The target was a peptidyl-prolyl cis-trans isomerase from bacteria, an enzyme of the class that interconverts the cis and trans forms of the peptide bond preceding proline. The sequence may be one domain of a longer protein.

Target sequence: MVVPTTPAPTSMEVADLIKGTGTVLKTGDKFTAQYVLADYASHNDLQSSWSQGGFSATLSTGNLIAGWVKGLPGMKVGGRRELIIPPSLAYGAAGQSGIPGNDTLVFIVDLLKIG

The site was a largely hydrophobic pocket with a polar rim. Tyr35, Phe55, Trp68 and Phe107 of the target supplied aromatic surface, and Leu37, Leu64, Ile65 and Ile99 added aliphatic surface. Around them lay Gln47, Gln52 and Asn63, together with a loop running from Tyr91 through Ala94, Gly95, Gln96 and Ser97.

The binder was a nanobody, numbered sequentially along the chain shown rather than by an antibody scheme.

Starting design: QVQLVESGGGLVQAGGSLRLSCAASGRISNFDQMGWFRQAPGKERDIVAAIYTRDGRTYYADSVKGRFTISRDNAKNTVYLQMNSLKPEDTAVYYCNAKKFRFPPFPNEGSWGQGTQVTVSS

Here is the predicted structure of the unmutated complex.
């Protein structure tokens, strides 16, 4: 995964790396995706869903970090979207296991299906 | 869900000290992090201090380093914030927080107390 070398942005950035052609993801949908997570500053990969055989969830407030809930709607099945998520929309100043405090995260998300 | 009840807030003159307590209804060792946050009127709730249950590591916001100390008593299921050399800018509602970490992209699960007011007069 390619991590930007510029200073971390202060607000979330969203970019479609591959535009999908299928059904449009909306808030509230159940979906299946693959993702890679990296630390913005260090460029190190932290985690991926590929080792877990994929990822399914409901796209709703409280069920996923705010950056996903705000950043994924409008994505189409078959698409790939990059999310650069500031800590305020992820794990904040305190961080968590394996994620430093005040860490900006980069997710590359492949939307595989809705439902 | 754990219930968290803060106490020890009040009115204090600048330069003074207060000790906040947070009593938990359950075992604090079951959480990954215990913390103190504060919110002044019109501002977002900001972290003040945290303690990580696995290794006891602490975190302090720059504005309170050297003045505030977080500690815990696992037997009493209580977390403390010792606040020394208080300044008017420390005036805020102080909240206790207990977090259990979840695998990304899941949010941390957290519980919050109702808060205790700290007012520092000049």
């Amino acid at each position: 995964m390619v991590v930007p070398t510029t200073p971390a942005p202060t607000s979330m950035e969203v970019a479609d790396l591959i535009k999908g052609t299928g059904t449009v993801l909306k808030t509230g949908d159940k979906f299946t995706a693959q993702y890679v997570l990296a630390d913005y500053a260090s460029h190190n990969d932290l985690q991926s869903s590929w080792s877990q055989g994929g990822f399914s969830a409901t796209l709703s407030t409280g069920n996923l970090i705010a950056g996903w809930v705000k950043g994924l709607p409008g994505m189409k099945v078959g698409g790939r979207r990059e999310l650069i998520i500031p800590p305020s929309l992820a794990y904040g100043a305190a961080g968590q296991s394996g994620i430093p405090g005040n860490d900006t995260l980069v997710f590359i998300v492949d939307l595989l299906k809705i439902g | 869900q754990v219930q968290l009840v803060e106490s020890g807030g009040g009115l204090v003159q600048a330069g003074g000290s207060l000790r906040l307590s947070c009593a938990a209804s359950g075992r604090i060792s079951n959480f990954d992090q215990m913390g103190w946050f504060r919110q002044a009127p019109g501002k977002e709730r900001d972290i003040v201090a945290a303690i990580y249950t696995r290794d006891g590591r602490t975190y302090y916001a720059d504005s309170v380093k050297g003045r505030f100390t977080i500690s815990r008593d696992n037997a009493k299921n209580t977390v403390y914030l010792q606040m020394n050399s208080l300044k008017p800018e420390d005036t805020a509602v102080y909240y206790c927080n207990a977090k259990k970490f979840r695998f990304p992209p899941f949010p941390n699960e957290g519980s919050w107390g109702q808060g205790t007011q700290v007012t520092v007069s000049s």

Its CDR3 did most of the work. Pro105 sat deepest, against the aromatic residues, flanked by Pro104 and Phe106, while Phe101, Arg102 and Asn108 met the Gln96 loop. Tyr52 in CDR2 and Ile47 in the framework touched Ala94. Every structure and every effect on binding described here was computed; none was measured in a laboratory.

## Design 1: Y52S/R54K/F101K

This triple substitution, in CDR2 and CDR3, was predicted to weaken binding. In the starting design, the side chain of Tyr52 hydrogen-bonded to the backbone of target Ala94, Arg54 made only marginal contact with Ser97, and Phe101 lay against Gln96 and Ser97. None of the replacements could be placed reliably. Lysine lacks the aromatic face of Phe101, which may have contributed, but the three effects could not be separated. The starting design remained the running best.

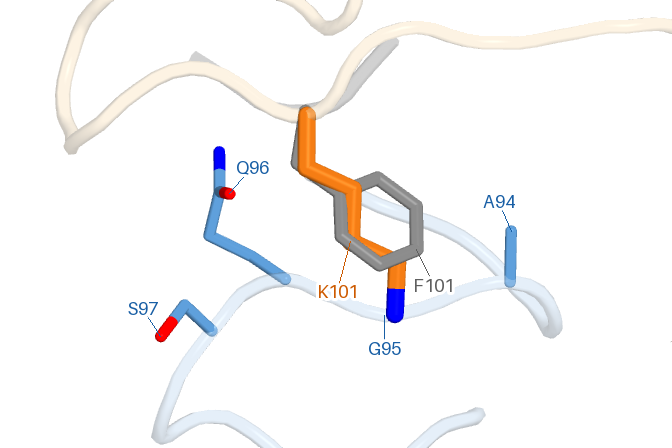
Close-up of F101K near target residues Ala94, Gly95, Gln96 and Ser97, with the old side chain in gray, the new one in orange and the target in blue. The close-ups each come from a single predicted structure, whose polar contacts are dashed; the text follows the consensus of the predictions, so the two can differ.

## Design 2: F101L

On its own, F101L was also predicted to weaken binding. Phe101, in CDR3, covered target Gln96 and Ser97 in the running best; the position of Leu101 was too uncertain to assign contacts. Leucine is hydrophobic but smaller and not aromatic, so the likely loss was the broad, flat surface that phenylalanine laid over this loop. Phe101 was kept.

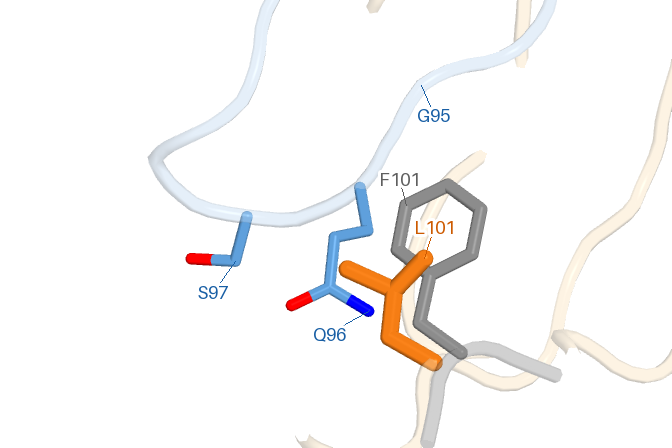
Close-up of F101L near target residues Gly95, Gln96 and Ser97.

## Design 3: N108L

N108L, towards the end of CDR3, was predicted to weaken binding. Asn108 had packed against target Tyr91 and hydrogen-bonded to the side chain of Gln96. No dependable placement was obtained for Leu108. A leucine side chain cannot form hydrogen bonds, which probably left Gln96 without its polar partner. The running best was still the starting design.

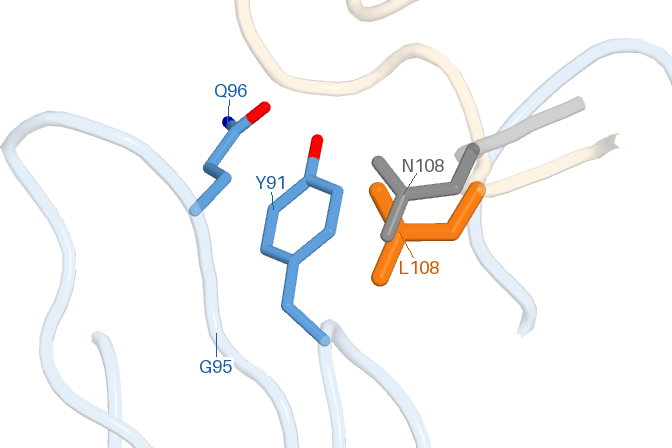
Close-up of N108L near target residues Tyr91, Gly95 and Gln96.

## Design 4: Y59L/P105K/P107L

Combining one CDR2 and two CDR3 substitutions was predicted to weaken binding. Tyr59 had touched Ala93 and Asn102 of the target only lightly, and Pro107 had rested on Asn63 and Leu64. Pro105 had filled the space between Tyr35, Phe55, Leu64, Ile65, Trp68 and Phe107, with a backbone-to-backbone hydrogen bond to Ile65. The new contacts could not be resolved. A charged lysine suits such a greasy pocket poorly, a plausible factor, though the combination did not isolate it. Nothing was carried forward.

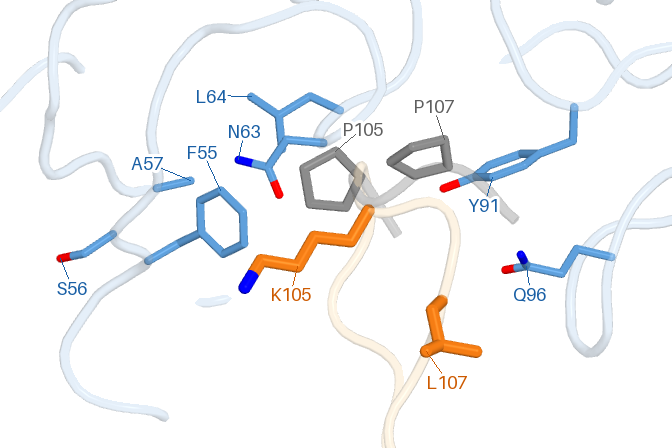
Close-up of P105K and P107L near target residues Phe55, Ser56, Ala57, Asn63, Leu64, Tyr91 and Gln96.

## Design 5: G110D

G110D, near the base of CDR3, was predicted to strengthen binding, and it became the running best. Neither Gly110 nor Asp110 held a steady contact with the target, so the contacts do not explain the gain. The substitution added a negative charge, but whether that charge acted on the loop or on the target could not be told.

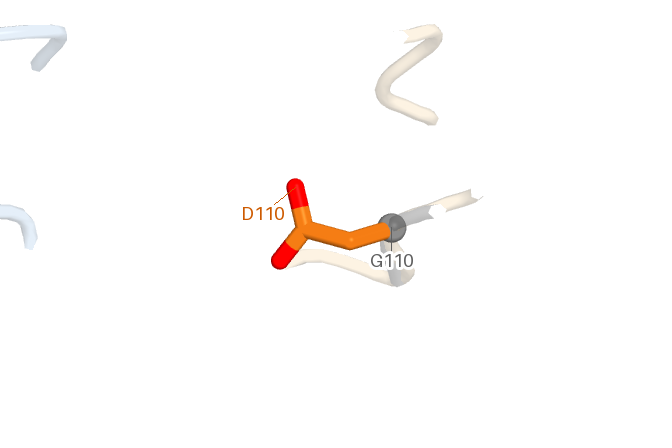
Close-up of G110D, where no target residue is close enough to be drawn.

## Design 6: F101L

The leucine substitution at position 101 was repeated, now in the presence of Asp110, and was predicted to weaken binding by a large margin. Phe101 still covered Gln96 and Ser97 of the target in the running best, and Leu101 again had no trustworthy placement. The result agreed with the earlier test: a smaller, non-aromatic side chain appeared to be a poor substitute here. The design carrying G110D alone stayed in place.

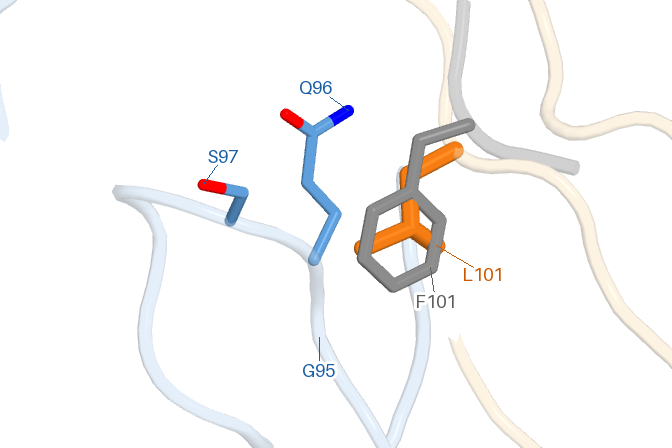
Close-up of F101L, in the background containing Asp110, near target residues Gly95, Gln96 and Ser97.

## Design 7: P104E/F106W/N108Q

Three CDR3 substitutions together were predicted to weaken binding greatly. Pro104 had packed on target Leu37, Gln47 and Tyr91 while its backbone hydrogen-bonded to Tyr35 and Gln47. Phe106 had covered Phe55 and Leu64, and Asn108 had bonded to Gln96 and to the backbone of Gly95. All of these contacts became uncertain. Glutamate brought charge to a mostly hydrophobic spot, which may have hurt, but the blame could not be divided. The running best was unchanged.

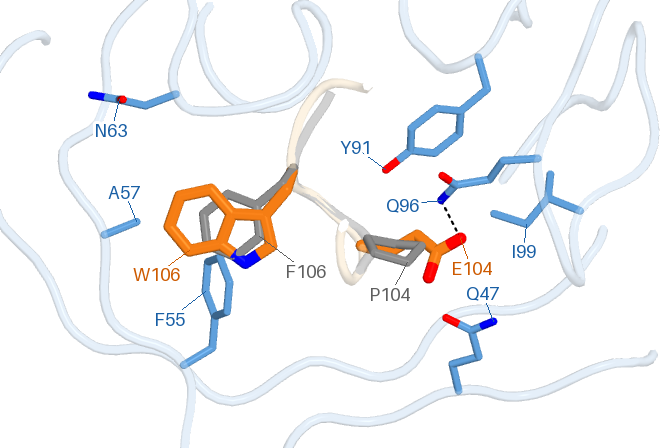
Close-up of P104E and F106W near target residues Gln47, Phe55, Ala57, Asn63, Tyr91, Gln96 and Ile99.

## Design 8: P105G

Replacing the central proline of CDR3 with glycine was predicted to weaken binding by a wide margin. Pro105 had packed against Tyr35, Phe55, Trp68 and Phe107 of the target and paired with Ile65 through its backbone. Gly105 could not be positioned with confidence. Glycine has no side chain beyond a hydrogen, so the pocket probably lost the group that filled it. Pro105 was retained.

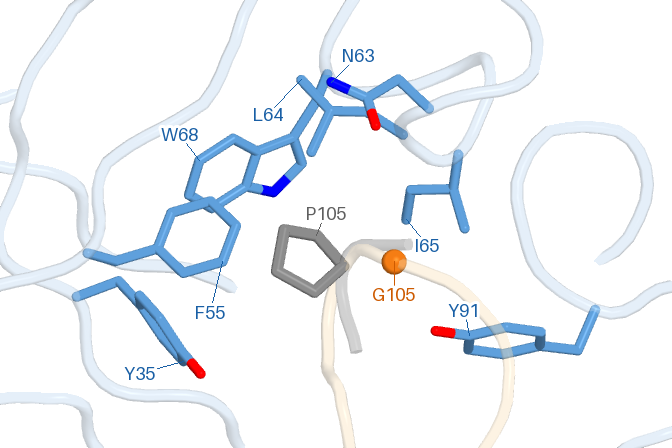
Close-up of P105G near target residues Tyr35, Phe55, Asn63, Leu64, Ile65, Trp68 and Tyr91.

## Design 9: R102K/P105L/N108H

This CDR3 combination was predicted to weaken binding strongly. In the running best, the backbone of Arg102 hydrogen-bonded to target Gln96, Pro105 occupied the aromatic pocket, and Asn108 contacted Tyr91, Gly95 and Gln96. The model gave no reliable position for any of the new residues. Leucine kept the hydrophobic character at 105 but not proline's compact shape, one possible cause among several. The design was not carried forward.

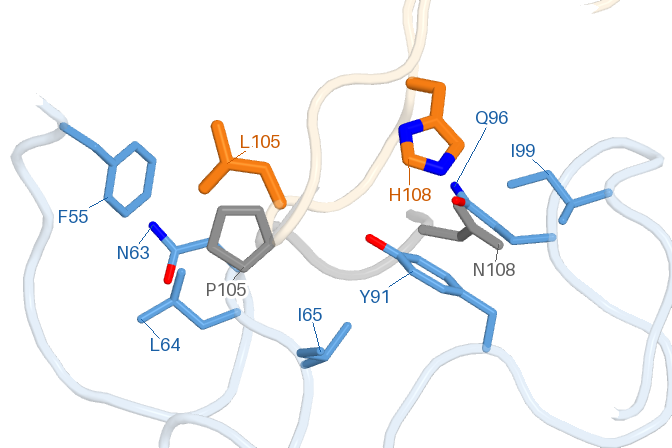
Close-up of P105L and N108H near target residues Phe55, Asn63, Leu64, Ile65, Tyr91, Gln96 and Ile99.

## Design 10: P104L

As a single substitution, P104L was predicted to weaken binding substantially. Pro104 had lain on Leu37, Gln47 and Tyr91 of the target, with backbone hydrogen bonds to Tyr35 and Gln47; where Leu104 would sit was unclear. Both residues are hydrophobic, so loss of greasy character is an unlikely cause. Leucine's longer side chain may simply have fitted less well. Pro104 stayed.

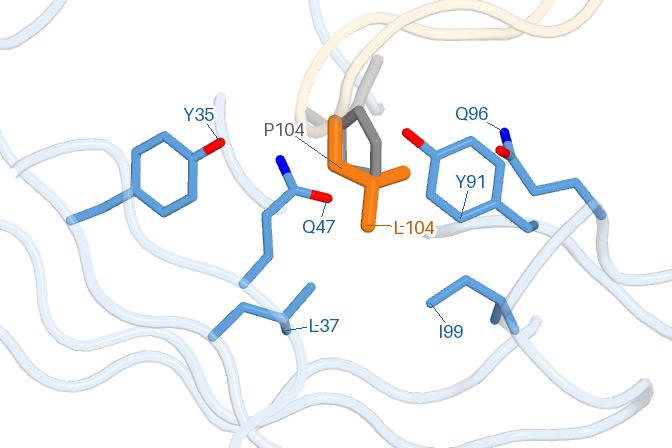
Close-up of P104L near target residues Tyr35, Leu37, Gln47, Tyr91, Gln96 and Ile99.

## Design 11: F101N/R102Y/F106M

These CDR3 substitutions were jointly predicted to weaken binding. Phe101 had packed on target Gln96 and Ser97, the backbone of Arg102 had bonded to Gln96, and Phe106 had covered Phe55 and Leu64 while its backbone bonded to Tyr91. The replacements had no well-defined contacts. Two aromatic side chains were removed from the interface, a plausible reason for the loss, although no single substitution could be held responsible. G110D remained the only accepted change.

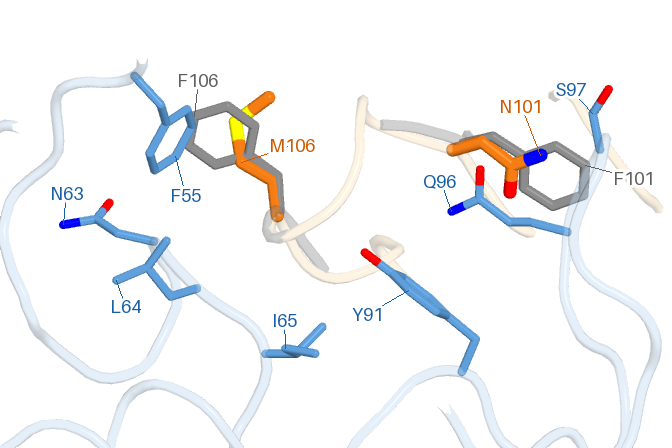
Close-up of F101N and F106M near target residues Phe55, Asn63, Leu64, Ile65, Tyr91, Gln96 and Ser97.

## Design 12: P105R

P105R was predicted to weaken binding, this time with a defined but altered pose. Pro105 had touched Tyr35, Phe55, Trp68 and Phe107 of the target and bonded to Ile65 through its backbone. Arg105 kept only Phe55 among those partners, gaining a side-chain hydrogen bond to the backbone of Ser56 and a backbone hydrogen bond to Tyr91. The new polar contacts apparently did not repay the loss of aromatic packing. Proline was kept at 105.

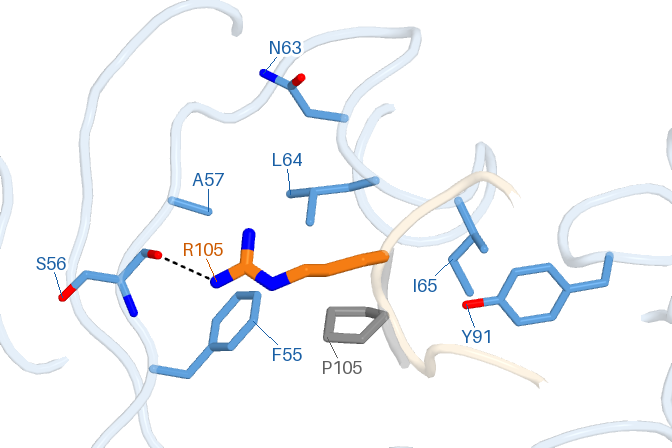
Close-up of P105R near target residues Phe55, Ser56, Ala57, Asn63, Leu64, Ile65 and Tyr91.

## Design 13: F106V

F106V, beside the central proline, was predicted to leave binding about the same. Phe106 had packed on target Phe55 and Leu64, with a backbone hydrogen bond to Tyr91. Val106 kept Phe55 and the backbone bond but gave up Leu64, while neighboring Pro107 gained contact with Gly62 and Ile65. Those gains may have offset the smaller side chain. Without a clear improvement, the substitution was not adopted.

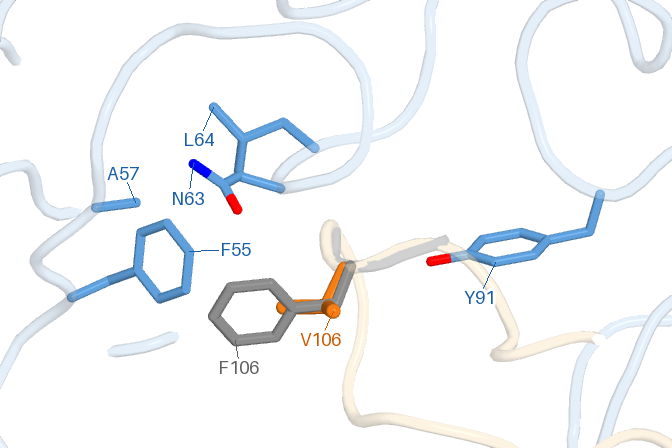
Close-up of F106V near target residues Phe55, Ala57, Asn63, Leu64 and Tyr91.

## Design 14: F103R

At the tip of CDR3, F103R was predicted to strengthen binding and was carried forward alongside G110D. Phe103 had packed on target Gln47. Arg103 instead hydrogen-bonded to the backbone of Ser48 through its side chain. This edge of the site is polar, so a long side chain able to hydrogen-bond probably suited it better than a purely hydrophobic ring.

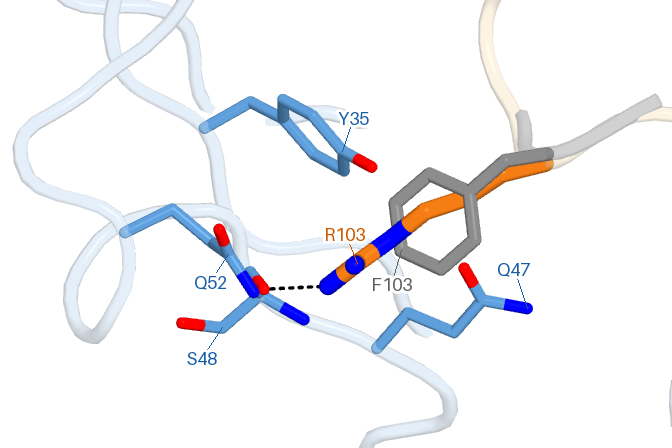
Close-up of F103R near target residues Tyr35, Gln47, Ser48 and Gln52.

## Design 15: P105I

P105I was predicted to weaken binding markedly. In the new running best, Pro105 packed on Tyr35, Phe55, Leu64 and Trp68 of the target and kept its backbone pairing with Ile65. Ile105 could not be placed dependably. Since isoleucine is also hydrophobic, greasy character alone was evidently not enough; its bulkier side chain may have fitted the pocket badly. The running best kept Pro105.

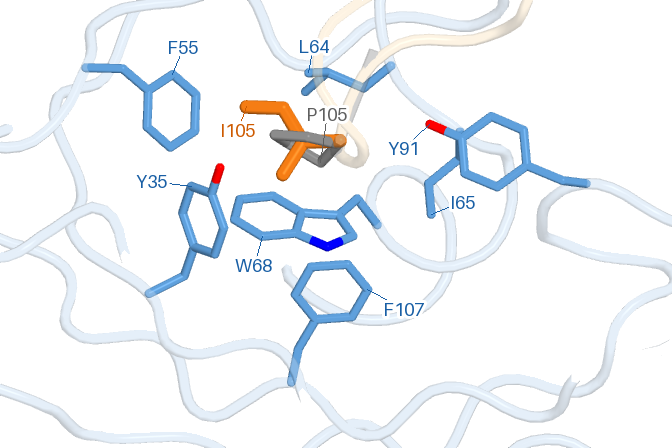
Close-up of P105I near target residues Tyr35, Phe55, Leu64, Ile65, Trp68, Tyr91 and Phe107.

## Design 16: Y59P

In CDR2, Y59P was predicted to make little difference to binding. Tyr59 had packed on target Ala93, a contact that Pro59 did not steadily make. Ile47 of the binder's framework moved into contact with Ala93 instead, which may have compensated. Tyr59 therefore seemed replaceable at this stage, but it was retained because the substitution brought no clear gain.

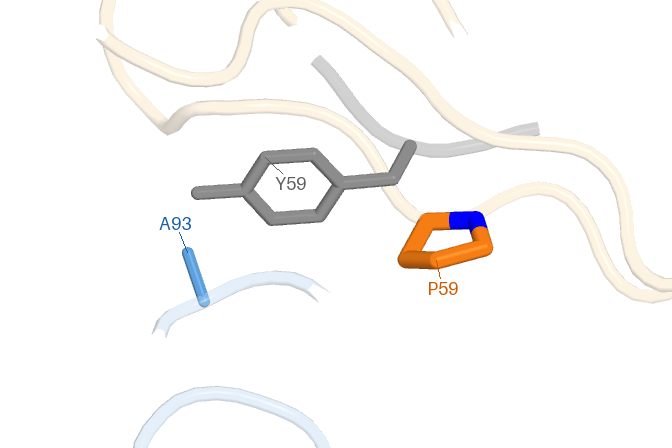
Close-up of Y59P near target residue Ala93.

## Design 17: Y52F/P105L/N108D

This set, spanning CDR2 and CDR3, was predicted to weaken binding severely. Tyr52 had hydrogen-bonded to the backbone of target Ala94, Pro105 had filled the aromatic pocket, and Asn108 had met Tyr91 and Gln96. The replacements lacked a reliable pose. Phenylalanine cannot make the side-chain hydrogen bond of Tyr52, but P105L and N108D were present too, so the cause stayed open. The running best still carried G110D and F103R.

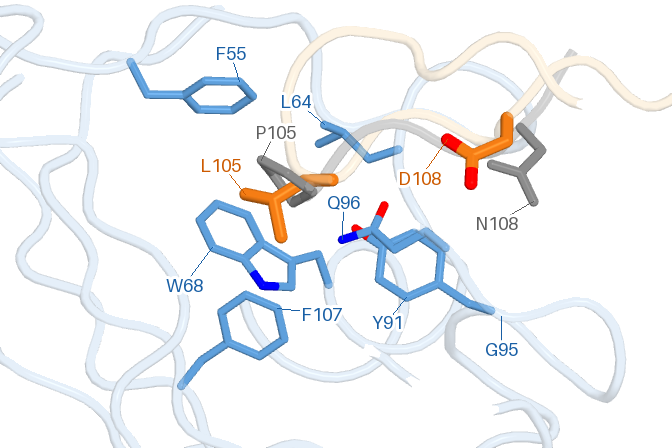
Close-up of P105L and N108D near target residues Phe55, Leu64, Trp68, Tyr91, Gly95, Gln96 and Phe107.

## Design 18: P107A

P107A, late in CDR3, was predicted to strengthen binding and joined the running best. Pro107 had packed on Asn63 and Leu64 of the target. Ala107 touched Gly62 and Leu64 and formed a backbone-to-backbone hydrogen bond with Asn63. Arg102 also gained hydrogen bonds to Asn63, and Tyr59 reached Ala94, while Pro104 lost Phe107 and Pro105 lost Leu64. The small alanine probably let the loop sit closer to Asn63, at a modest cost in packing.

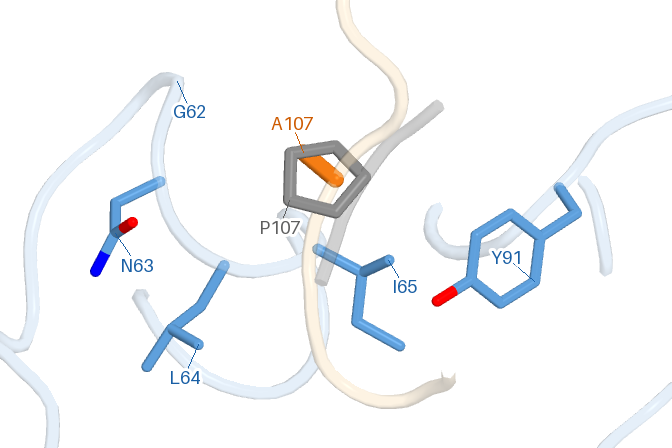
Close-up of P107A near target residues Gly62, Asn63, Leu64, Ile65 and Tyr91.

## Design 19: Y52N/F106Y/N108D

One CDR2 and two CDR3 substitutions were together predicted to strengthen binding, and all three were carried forward. Asn52 lost the hydrogen bond of Tyr52 to the backbone of Ala94. Tyr106 kept Phe55, Asn63, Leu64 and the backbone bond to Tyr91 but gave up Ala57. Asp108 retained both Tyr91 and Gln96, while Arg102 lost its bond to the backbone of Asn63. The listed contacts do not account for the gain, and no single substitution can be credited.

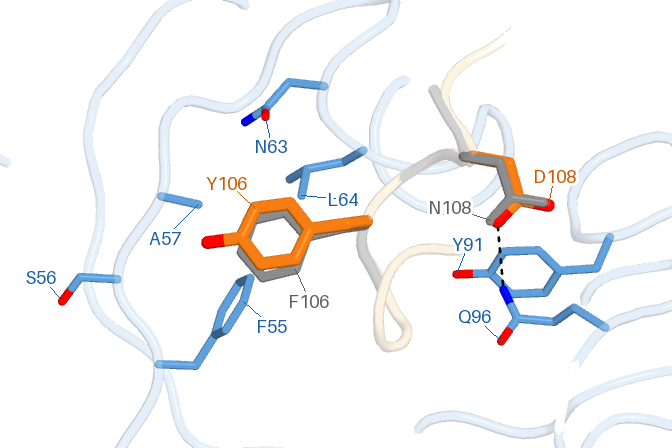
Close-up of F106Y and N108D near target residues Phe55, Ser56, Ala57, Asn63, Leu64, Tyr91 and Gln96.

## The overall best

The last design was the best overall, with binding predicted to be far stronger than that of the starting design. It combined Y52N, F103R, F106Y, P107A, N108D and G110D.

Final design: QVQLVESGGGLVQAGGSLRLSCAASGRISNFDQMGWFRQAPGKERDIVAAINTRDGRTYYADSVKGRFTISRDNAKNTVYLQMNSLKPEDTAVYYCNAKKFRRPPYADEDSWGQGTQVTVSS

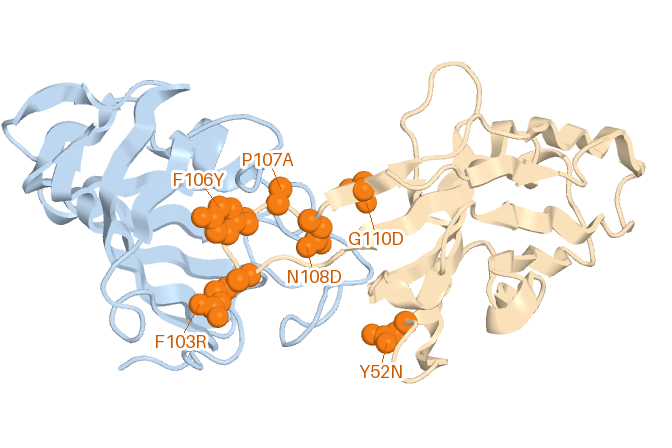
The whole final complex, with the target in pale blue, the binder in pale orange and the side chains that differ from the start shown as orange spheres.

## What this target wants from a binder

The predictions favored a CDR3 that fills the aromatic pocket with compact, hydrophobic residues and meets its rim with polar ones. Pro105 was the anchor: glycine, isoleucine and arginine each weakened predicted binding on their own, and leucine and lysine appeared only in weakened combinations. Pro104 also seemed important, since leucine alone was costly there. Position 101 favored phenylalanine over leucine against Gln96 and Ser97.

Position 106 was more forgiving. Valine was nearly neutral, and tyrosine belonged to a favorable combination. At 107, small alanine was preferred to proline. At 103, arginine suited the polar edge; in the final model it contacted Gln47 and Gln52. Position 108 called for a polar residue facing Tyr91 and Gln96: leucine was unfavorable, and aspartate was accepted within the last combination, though its own effect was never isolated. Asp110 helped without a visible contact.

CDR2 mattered less clearly. Tyr59 could be replaced with little predicted change, and the hydrogen bond from Tyr52 was dispensable in the final combination. The predictions advise against altering Pro104 or Pro105, trimming Phe101, or placing a purely hydrophobic side chain at 108.